# Designing a minibinder for a nuclear transport factor 2 family protein

Target sequence: MEAQQLVHKIATTEETKSYLMLVLDAFQNMDYHKLNDLLDEEAYYEDMKKTAFIYKQMQIFKELRKKEDTYLNLSTNICTGCLCNDPQPVFVFTGNNSGLKYAIIIEFTEGEITDIYRCSEQSDWLDGMMPF

Starting binder: GMTKEEIIDELEDEIGRLFDAQEEFSEKELQNMAAEIDSFLRRLNKVDSEEDIQRIYQEAINR

Backbone model:
Amino acid sequence: MEAQQLVHKIATTEETKSYLMLVLDAFQNMDYHKLNDLLDEEAYYEDMKKTAFIYKQMQIFKELRKKEDTYLNLSTNICTGCLCNDPQPVFVFTGNNSGLKYAIIIEFTEGEITDIYRCSEQSDWLDGMMPF
Amino acid sequence: GMTKEEIIDELEDEIGRLFDAQEEFSEKELQNMAAEIDSFLRRLNKVDSEEDIQRIYQEAINR
Repeated sequence: MEAQQLVHKIATTEETKSYLMLVLDAFQNMDYHKLNDLLDEEAYYEDMKKTAFIYKQMQIFKELRKKEDTYLNLSTNICTGCLCNDPQPVFVFTGNNSGLKYAIIIEFTEGEITDIYRCSEQSDWLDGMMPF
Repeated sequence: GMTKEEIIDELEDEIGRLFDAQEEFSEKELQNMAAEIDSFLRRLNKVDSEEDIQRIYQEAINR
């Protein structure tokens, strides 16, 4: 499945599609400032406050940049999760130099992003990843 | 002297060190301290001249 097709399946309005595409673009450019500007100030992602979530993304992006990545190529895959959960489509960001993968699940409810979290199954391990 | 990229990397590392030391600070204190450093990072991203880059860095280290 192409990434644009996945966007169209999970975002039901043109406004929501445009918003999601801006969020994906920020990940592709490893632009945590743009992510900070786009995401809800009072929201939680990965069970952490937005601010903590953003600086976790900063640290992930720094590790990718240490591998000489300057852009993340976007594709999709399936995250099977635990045995009790249904498979979920994921956005896969691949470093343009390293080939390292960082995969995320974006959850939508009623046209709003309600969560963004890492898919361990489809992501490579990054040595400097901070637990927060 | 340090390049723009090196200055940005150093300030980002400083934010990382704050969250490594999170047991010493409340969540609100960490957010405020990180936001202060981040304000300098945002200013650095908007300038290209060596003069402006060094001025912003001097303000950051003297905060």

All structures and binding effects here are computed predictions, and experiments might show something different.

## p.Arg42Ser

Problem: How does the binder fare with p.Arg42Ser in helix 2?

Solution: The predicted loss is large. Arg42 lies against target His33 and forms a salt bridge with target Asp37, whereas the mutant cannot be placed reliably. Short, neutral serine probably replaces neither interaction. The starting binder remains the working design.

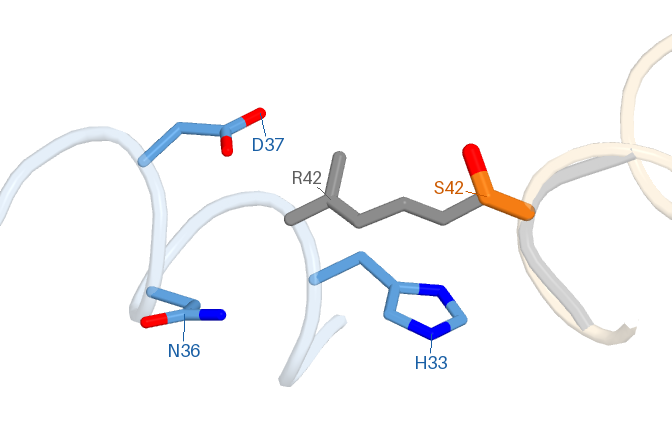
p.Arg42Ser overlaid on the earlier pose near target His33 and Asp37, with the old side chain gray, the new orange and target residues blue. Here and below, any dashes link polar atoms that lie close in one sampled model; the text counts only contacts that most of the models share.

## p.Phe19Lys and p.Asp38Thr

Problem: What follows from p.Phe19Lys in helix 1 with p.Asp38Thr in helix 2?

Solution: A large predicted loss rules out the pair. Phe19 rests against target Tyr55 and Phe132, while Asp38 touches Tyr55 and hydrogen-bonds to target His33. The mutant's placement is uncertain; a charge among aromatic rings or a missing carboxylate could be responsible.

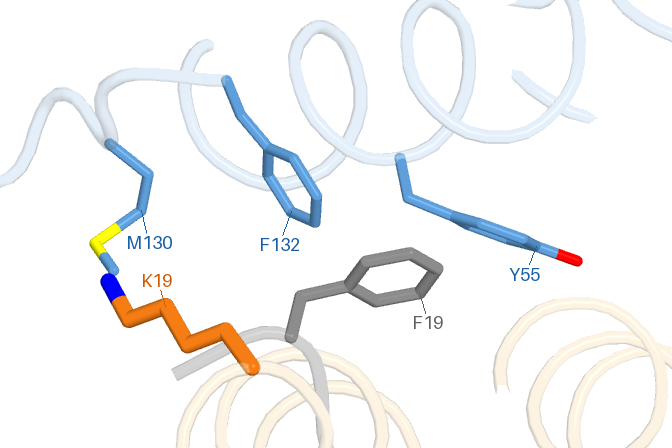
p.Phe19Lys overlaid on the earlier pose near target Tyr55 and Phe132.

## p.Asp13Gly and p.Gln31Val

Problem: What do p.Asp13Gly in helix 1 and p.Gln31Val in helix 2 bring?

Solution: They bring a large predicted loss and are dropped. Asp13 pairs with target Lys62 and Gln31 touches target Thr51, but no dependable complex emerges for the mutant. Glycine removes a charge, and both replacements may weaken their helices.

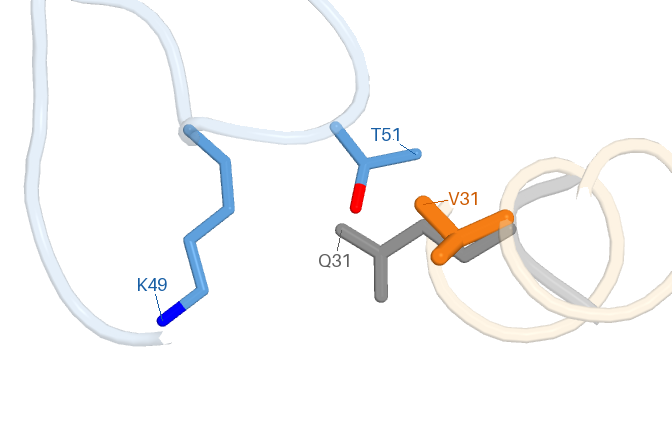
p.Gln31Val overlaid on the earlier pose near target Lys49 and Thr51.

## p.Leu41Ile and p.Asn45Met

Problem: How does helix 2 respond to p.Leu41Ile with p.Asn45Met?

Solution: A predicted gain makes this mutant the working design. Binder position 45 trades a hydrogen bond to target His33 for packing against it, which may suit flexible, nonpolar methionine. Ile41, like leucine, only grazes target Tyr32 and His33. Neither mutation is tested alone.

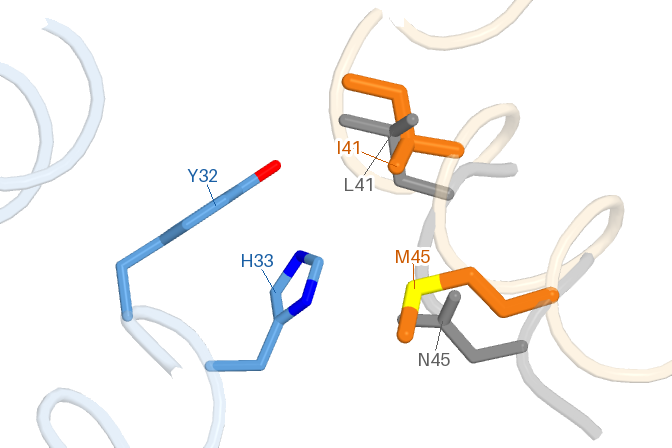
p.Leu41Ile and p.Asn45Met beside target Tyr32 and His33.

## p.Asp20Leu and p.Arg42Ser

Problem: What happens when p.Asp20Leu in helix 1 accompanies p.Arg42Ser?

Solution: The pair is rejected with a large predicted loss. Asp20 has no lasting target contact, while Arg42 engages target His33 and Asp37. The mutant lacks a trustworthy binding position, as with Ser42 alone, so this says little about Leu20.

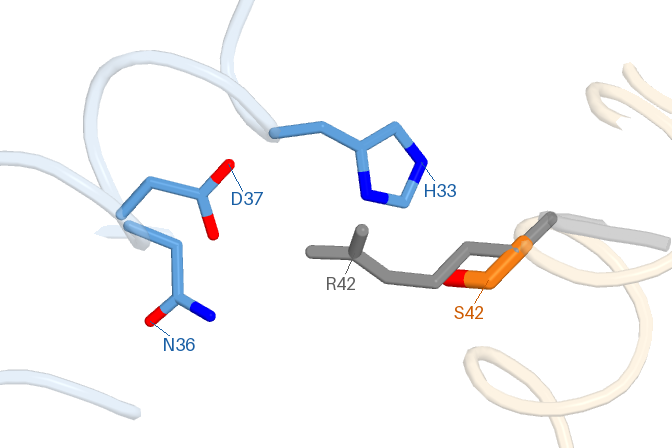
p.Arg42Ser beside target His33, Asn36 and Asp37.

## p.Glu12Arg

Problem: What does reversing a helix 1 charge with p.Glu12Arg do?

Solution: It causes a large predicted loss and is discarded. Glu12 hydrogen-bonds to target Tyr32, pairs with target Lys62, and nestles against both and Met58. The mutant has no reliable placement, plausibly because arginine cannot replace the carboxylate and repels the lysine.

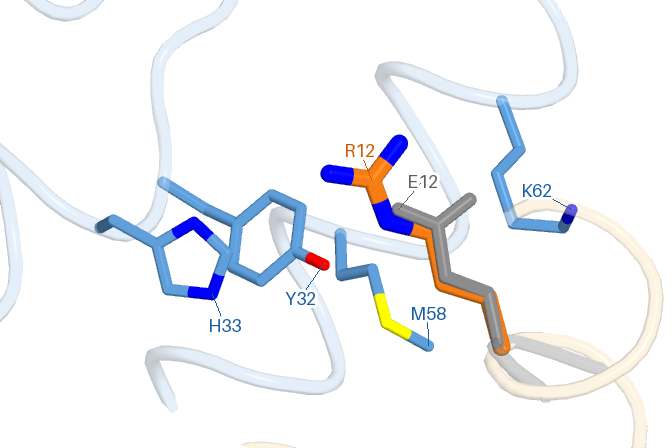
p.Glu12Arg overlaid on the earlier pose near target Tyr32, Met58 and Lys62.

## p.Glu12Trp and p.Gln31Asn

Problem: How do p.Glu12Trp and p.Gln31Asn perform together?

Solution: The predicted loss is large, leaving the working design unchanged and the mutant's position unresolved. Bulky tryptophan cannot reproduce Glu12's salt bridge to target Lys62, and asparagine may fall short of target Thr51, which Gln31 reaches.

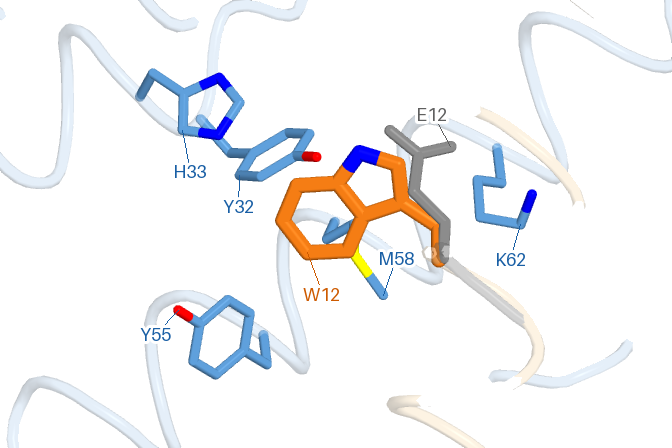
p.Glu12Trp overlaid on the earlier pose near target Tyr32, Met58 and Lys62.

## p.Gly16Ile

Problem: What comes of adding a side chain to helix 1 with p.Gly16Ile?

Solution: This mutation yields a predicted gain and is kept. Gly16 hardly reaches target Met58 and Gln59, whereas isoleucine fits against both and Lys62. Its nonpolar bulk probably fills an empty space, and replacing glycine may also steady the helix.

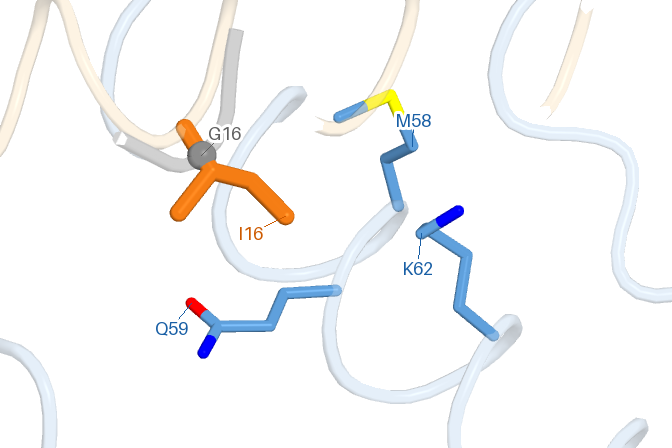
p.Gly16Ile beside target Met58, Gln59 and Lys62.

## p.Glu12Pro and p.Ile16Val

Problem: How does helix 1 respond to p.Glu12Pro with p.Ile16Val?

Solution: With a large predicted loss, both are dropped. Glu12 and Ile16 each contact target Met58 and Lys62, but the mutant cannot be positioned with confidence. Proline removes the acid and may distort the helix, while valine offers less packing surface.

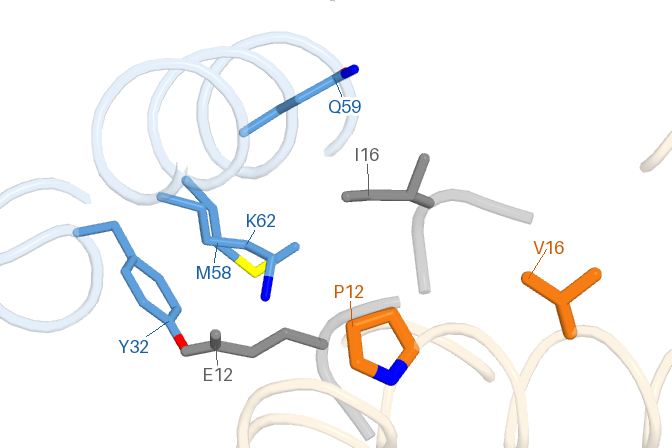
p.Glu12Pro and p.Ile16Val overlaid on the earlier pose near target Tyr32, Met58, Gln59 and Lys62.

## p.Glu23Asp and p.Gln31Glu

Problem: What results from p.Glu23Asp in helix 1 with p.Gln31Glu?

Solution: Both join the working design after a predicted gain. Glu31 retains glutamine's contact with target Thr51 and adds packing and a salt bridge to Lys49, in a target loop. Binder position 23 makes no persistent contact either way. The charge pairing is a plausible but unisolated cause.

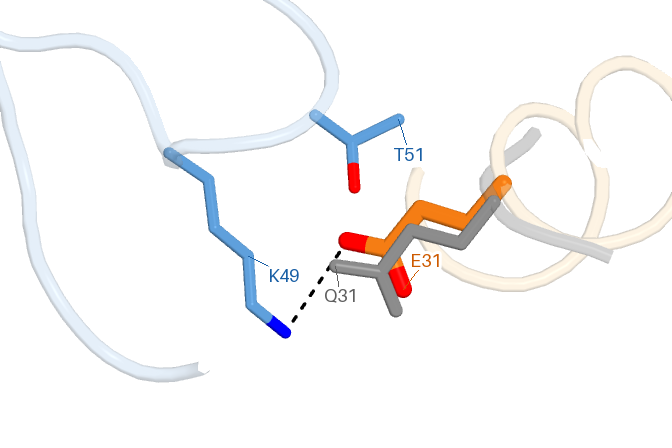
p.Gln31Glu beside target Lys49 and Thr51.

## p.Glu12Asp and p.Ala35Pro

Problem: What is the effect of p.Glu12Asp with p.Ala35Pro in helix 2?

Solution: The mutant is set aside with a large predicted loss and no dependable placement. Aspartate keeps Glu12's charge but may not span target Tyr32 and Lys62. Ala35 only brushes target Tyr55, yet proline there could kink the helix, so aspartate cannot be judged separately.

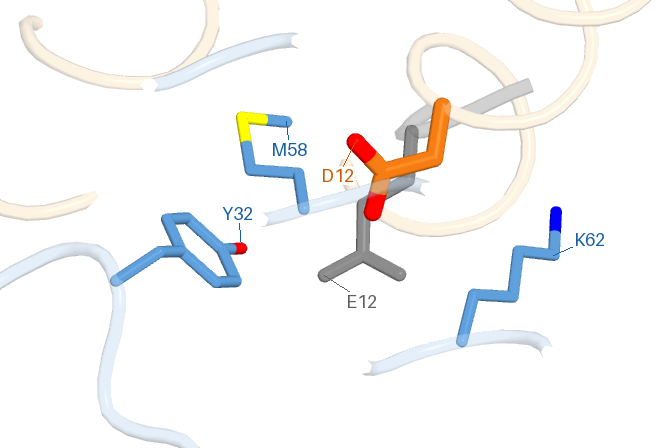
p.Glu12Asp beside target Tyr32, Met58 and Lys62.

## p.Asp20Ala and p.Ala35Gln

Problem: How does the binder fare with p.Asp20Ala and p.Ala35Gln?

Solution: There is a predicted gain, and both carry forward. Ala20 touches target Met130, where aspartate has no stable contact; a nonpolar methyl may suit that neighbor. Gln35 skims target Glu41 and Thr51 as well as the Tyr55 that alanine grazes. Either mutation could contribute.

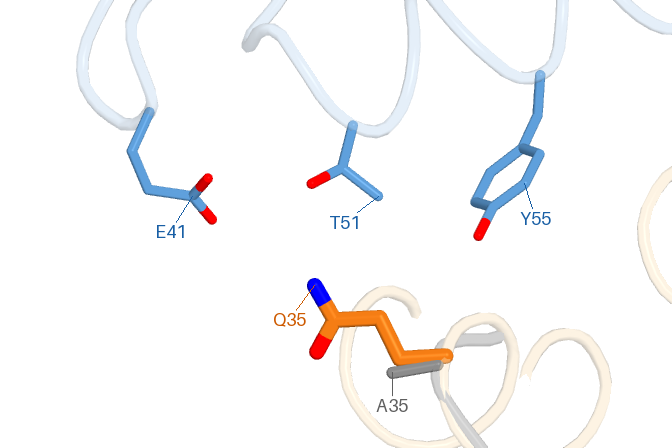
p.Ala35Gln beside target Glu41, Thr51 and Tyr55.

## p.Glu31Ile and p.Ile41Met

Problem: What do p.Glu31Ile and p.Ile41Met do together?

Solution: They produce a large predicted loss and are not kept. Ile31 still touches target Lys49 and Thr51 but forfeits the salt bridge, perhaps placing a nonpolar group unfavorably beside a charge. Met41 stays as marginal to the interface as isoleucine, and binder Gln35 gains packing against Thr51.

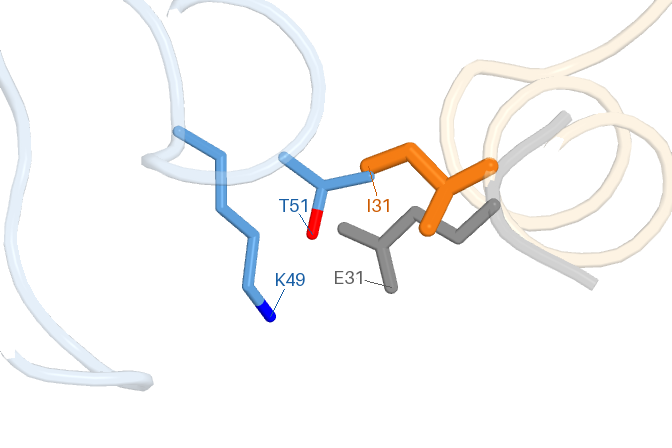
p.Glu31Ile beside target Lys49 and Thr51.

## p.Asp13Tyr and p.Glu27Gln

Problem: What follows from p.Asp13Tyr with p.Glu27Gln in helix 2?

Solution: A large predicted loss excludes both. Tyr13 exchanges the salt bridge to target Lys62 for packing and a hydrogen bond to target Lys66. Binder position 27 shifts its faint contacts from target Tyr44 and Lys49 to Ala52. Binder Asp9 also loses its backbone hydrogen bond to Lys62, and binder Glu31 its salt bridge, suggesting wider disruption.

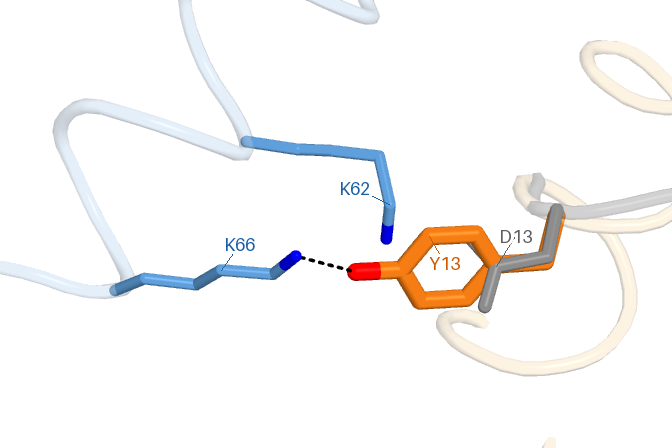
p.Asp13Tyr beside target Lys62 and Lys66.

## p.Glu31Gln and p.Ile41Val

Problem: How do p.Glu31Gln and p.Ile41Val compare with the working design?

Solution: The prediction is essentially unchanged, so the working design stays. Gln31 keeps target Thr51 but releases Lys49, while Val41 settles against target His33, which isoleucine only grazes. These effects may cancel, or the salt bridge may matter little. Its absence alone therefore cannot explain the Ile31 mutant's result.

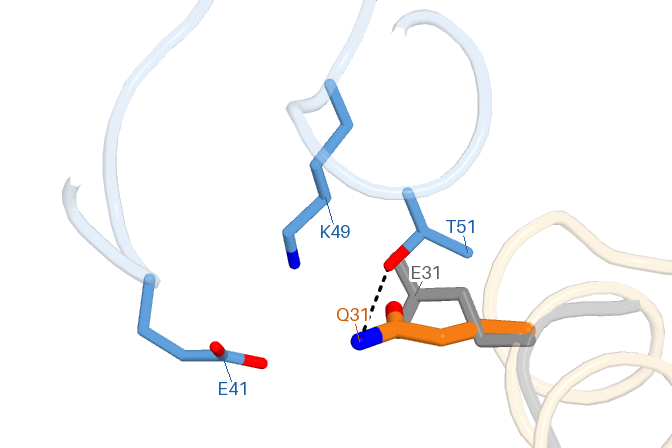
p.Glu31Gln beside target Lys49 and Thr51.

## p.Asp9Ser and p.Asp38Asn

Problem: What happens with p.Asp9Ser in helix 1 and p.Asp38Asn?

Solution: The outcome is a large predicted loss, and neither is retained. Ser9 hydrogen-bonds to target Lys62 and preserves the backbone bond, but loses the salt bridge. Asn38 still touches target Tyr55 but lacks aspartate's hydrogen bonds to it and to His33. Either missing charge could matter.

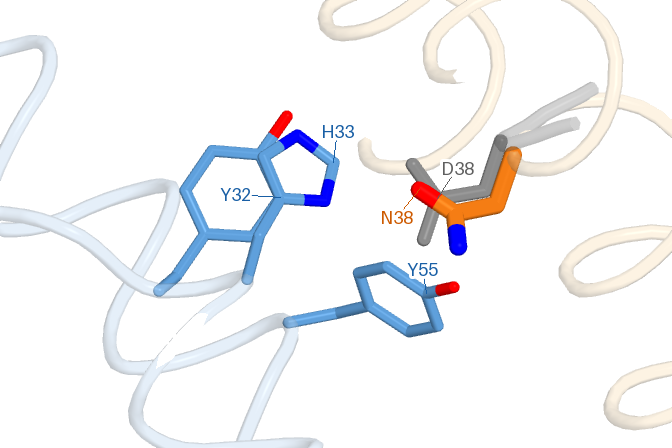
p.Asp38Asn beside target Tyr32, His33 and Tyr55.

## What the target wants from a binder

The best design carries p.Gly16Ile, p.Asp20Ala, p.Glu23Asp, p.Gln31Glu, p.Ala35Gln, p.Leu41Ile and p.Asn45Met. It shows a large predicted gain over the start, with a confidently modelled interface.

Final binder: GMTKEEIIDELEDEIIRLFAAQDEFSEKELENMAQEIDSFIRRLMKVDSEEDIQRIYQEAINR

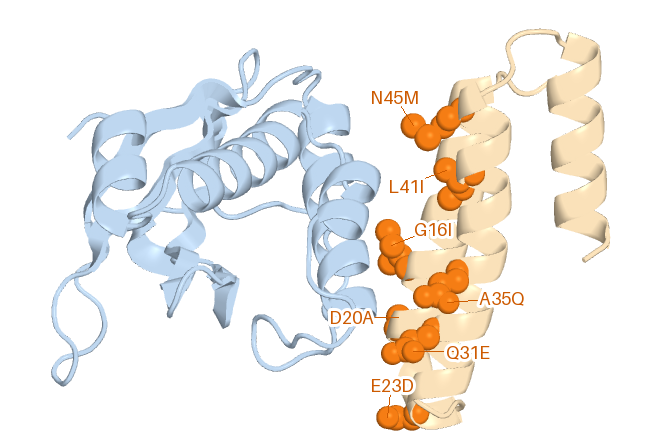
The final complex, with the target pale blue, the binder pale orange and side chains that differ from the start as orange spheres.

On binder helix 1, the predictions favor acidic Asp9, Glu12 and Asp13 around target Lys62, with Glu12 also reaching target Tyr32. They favor nonpolar Ile15, Ile16, Phe19 and Ala20 against the target surface that includes Tyr55, Met58, Met130 and Phe132.

On helix 2, they favor Arg42 opposite target Asp37, Asp38 hydrogen-bonding to target His33 and Tyr55, small Ala34 against Tyr55, and Met45 packing against His33. Glu31 complements target Lys49, although glutamine is tolerated alongside Val41.

Single mutations give the firmest guidance: fill binder position 16, keep Arg42 and avoid reversing Glu12's charge. Paired mutations argue more tentatively against prolines within the helices, a charge at binder position 19, and removing the acids that face target Lys62 and His33.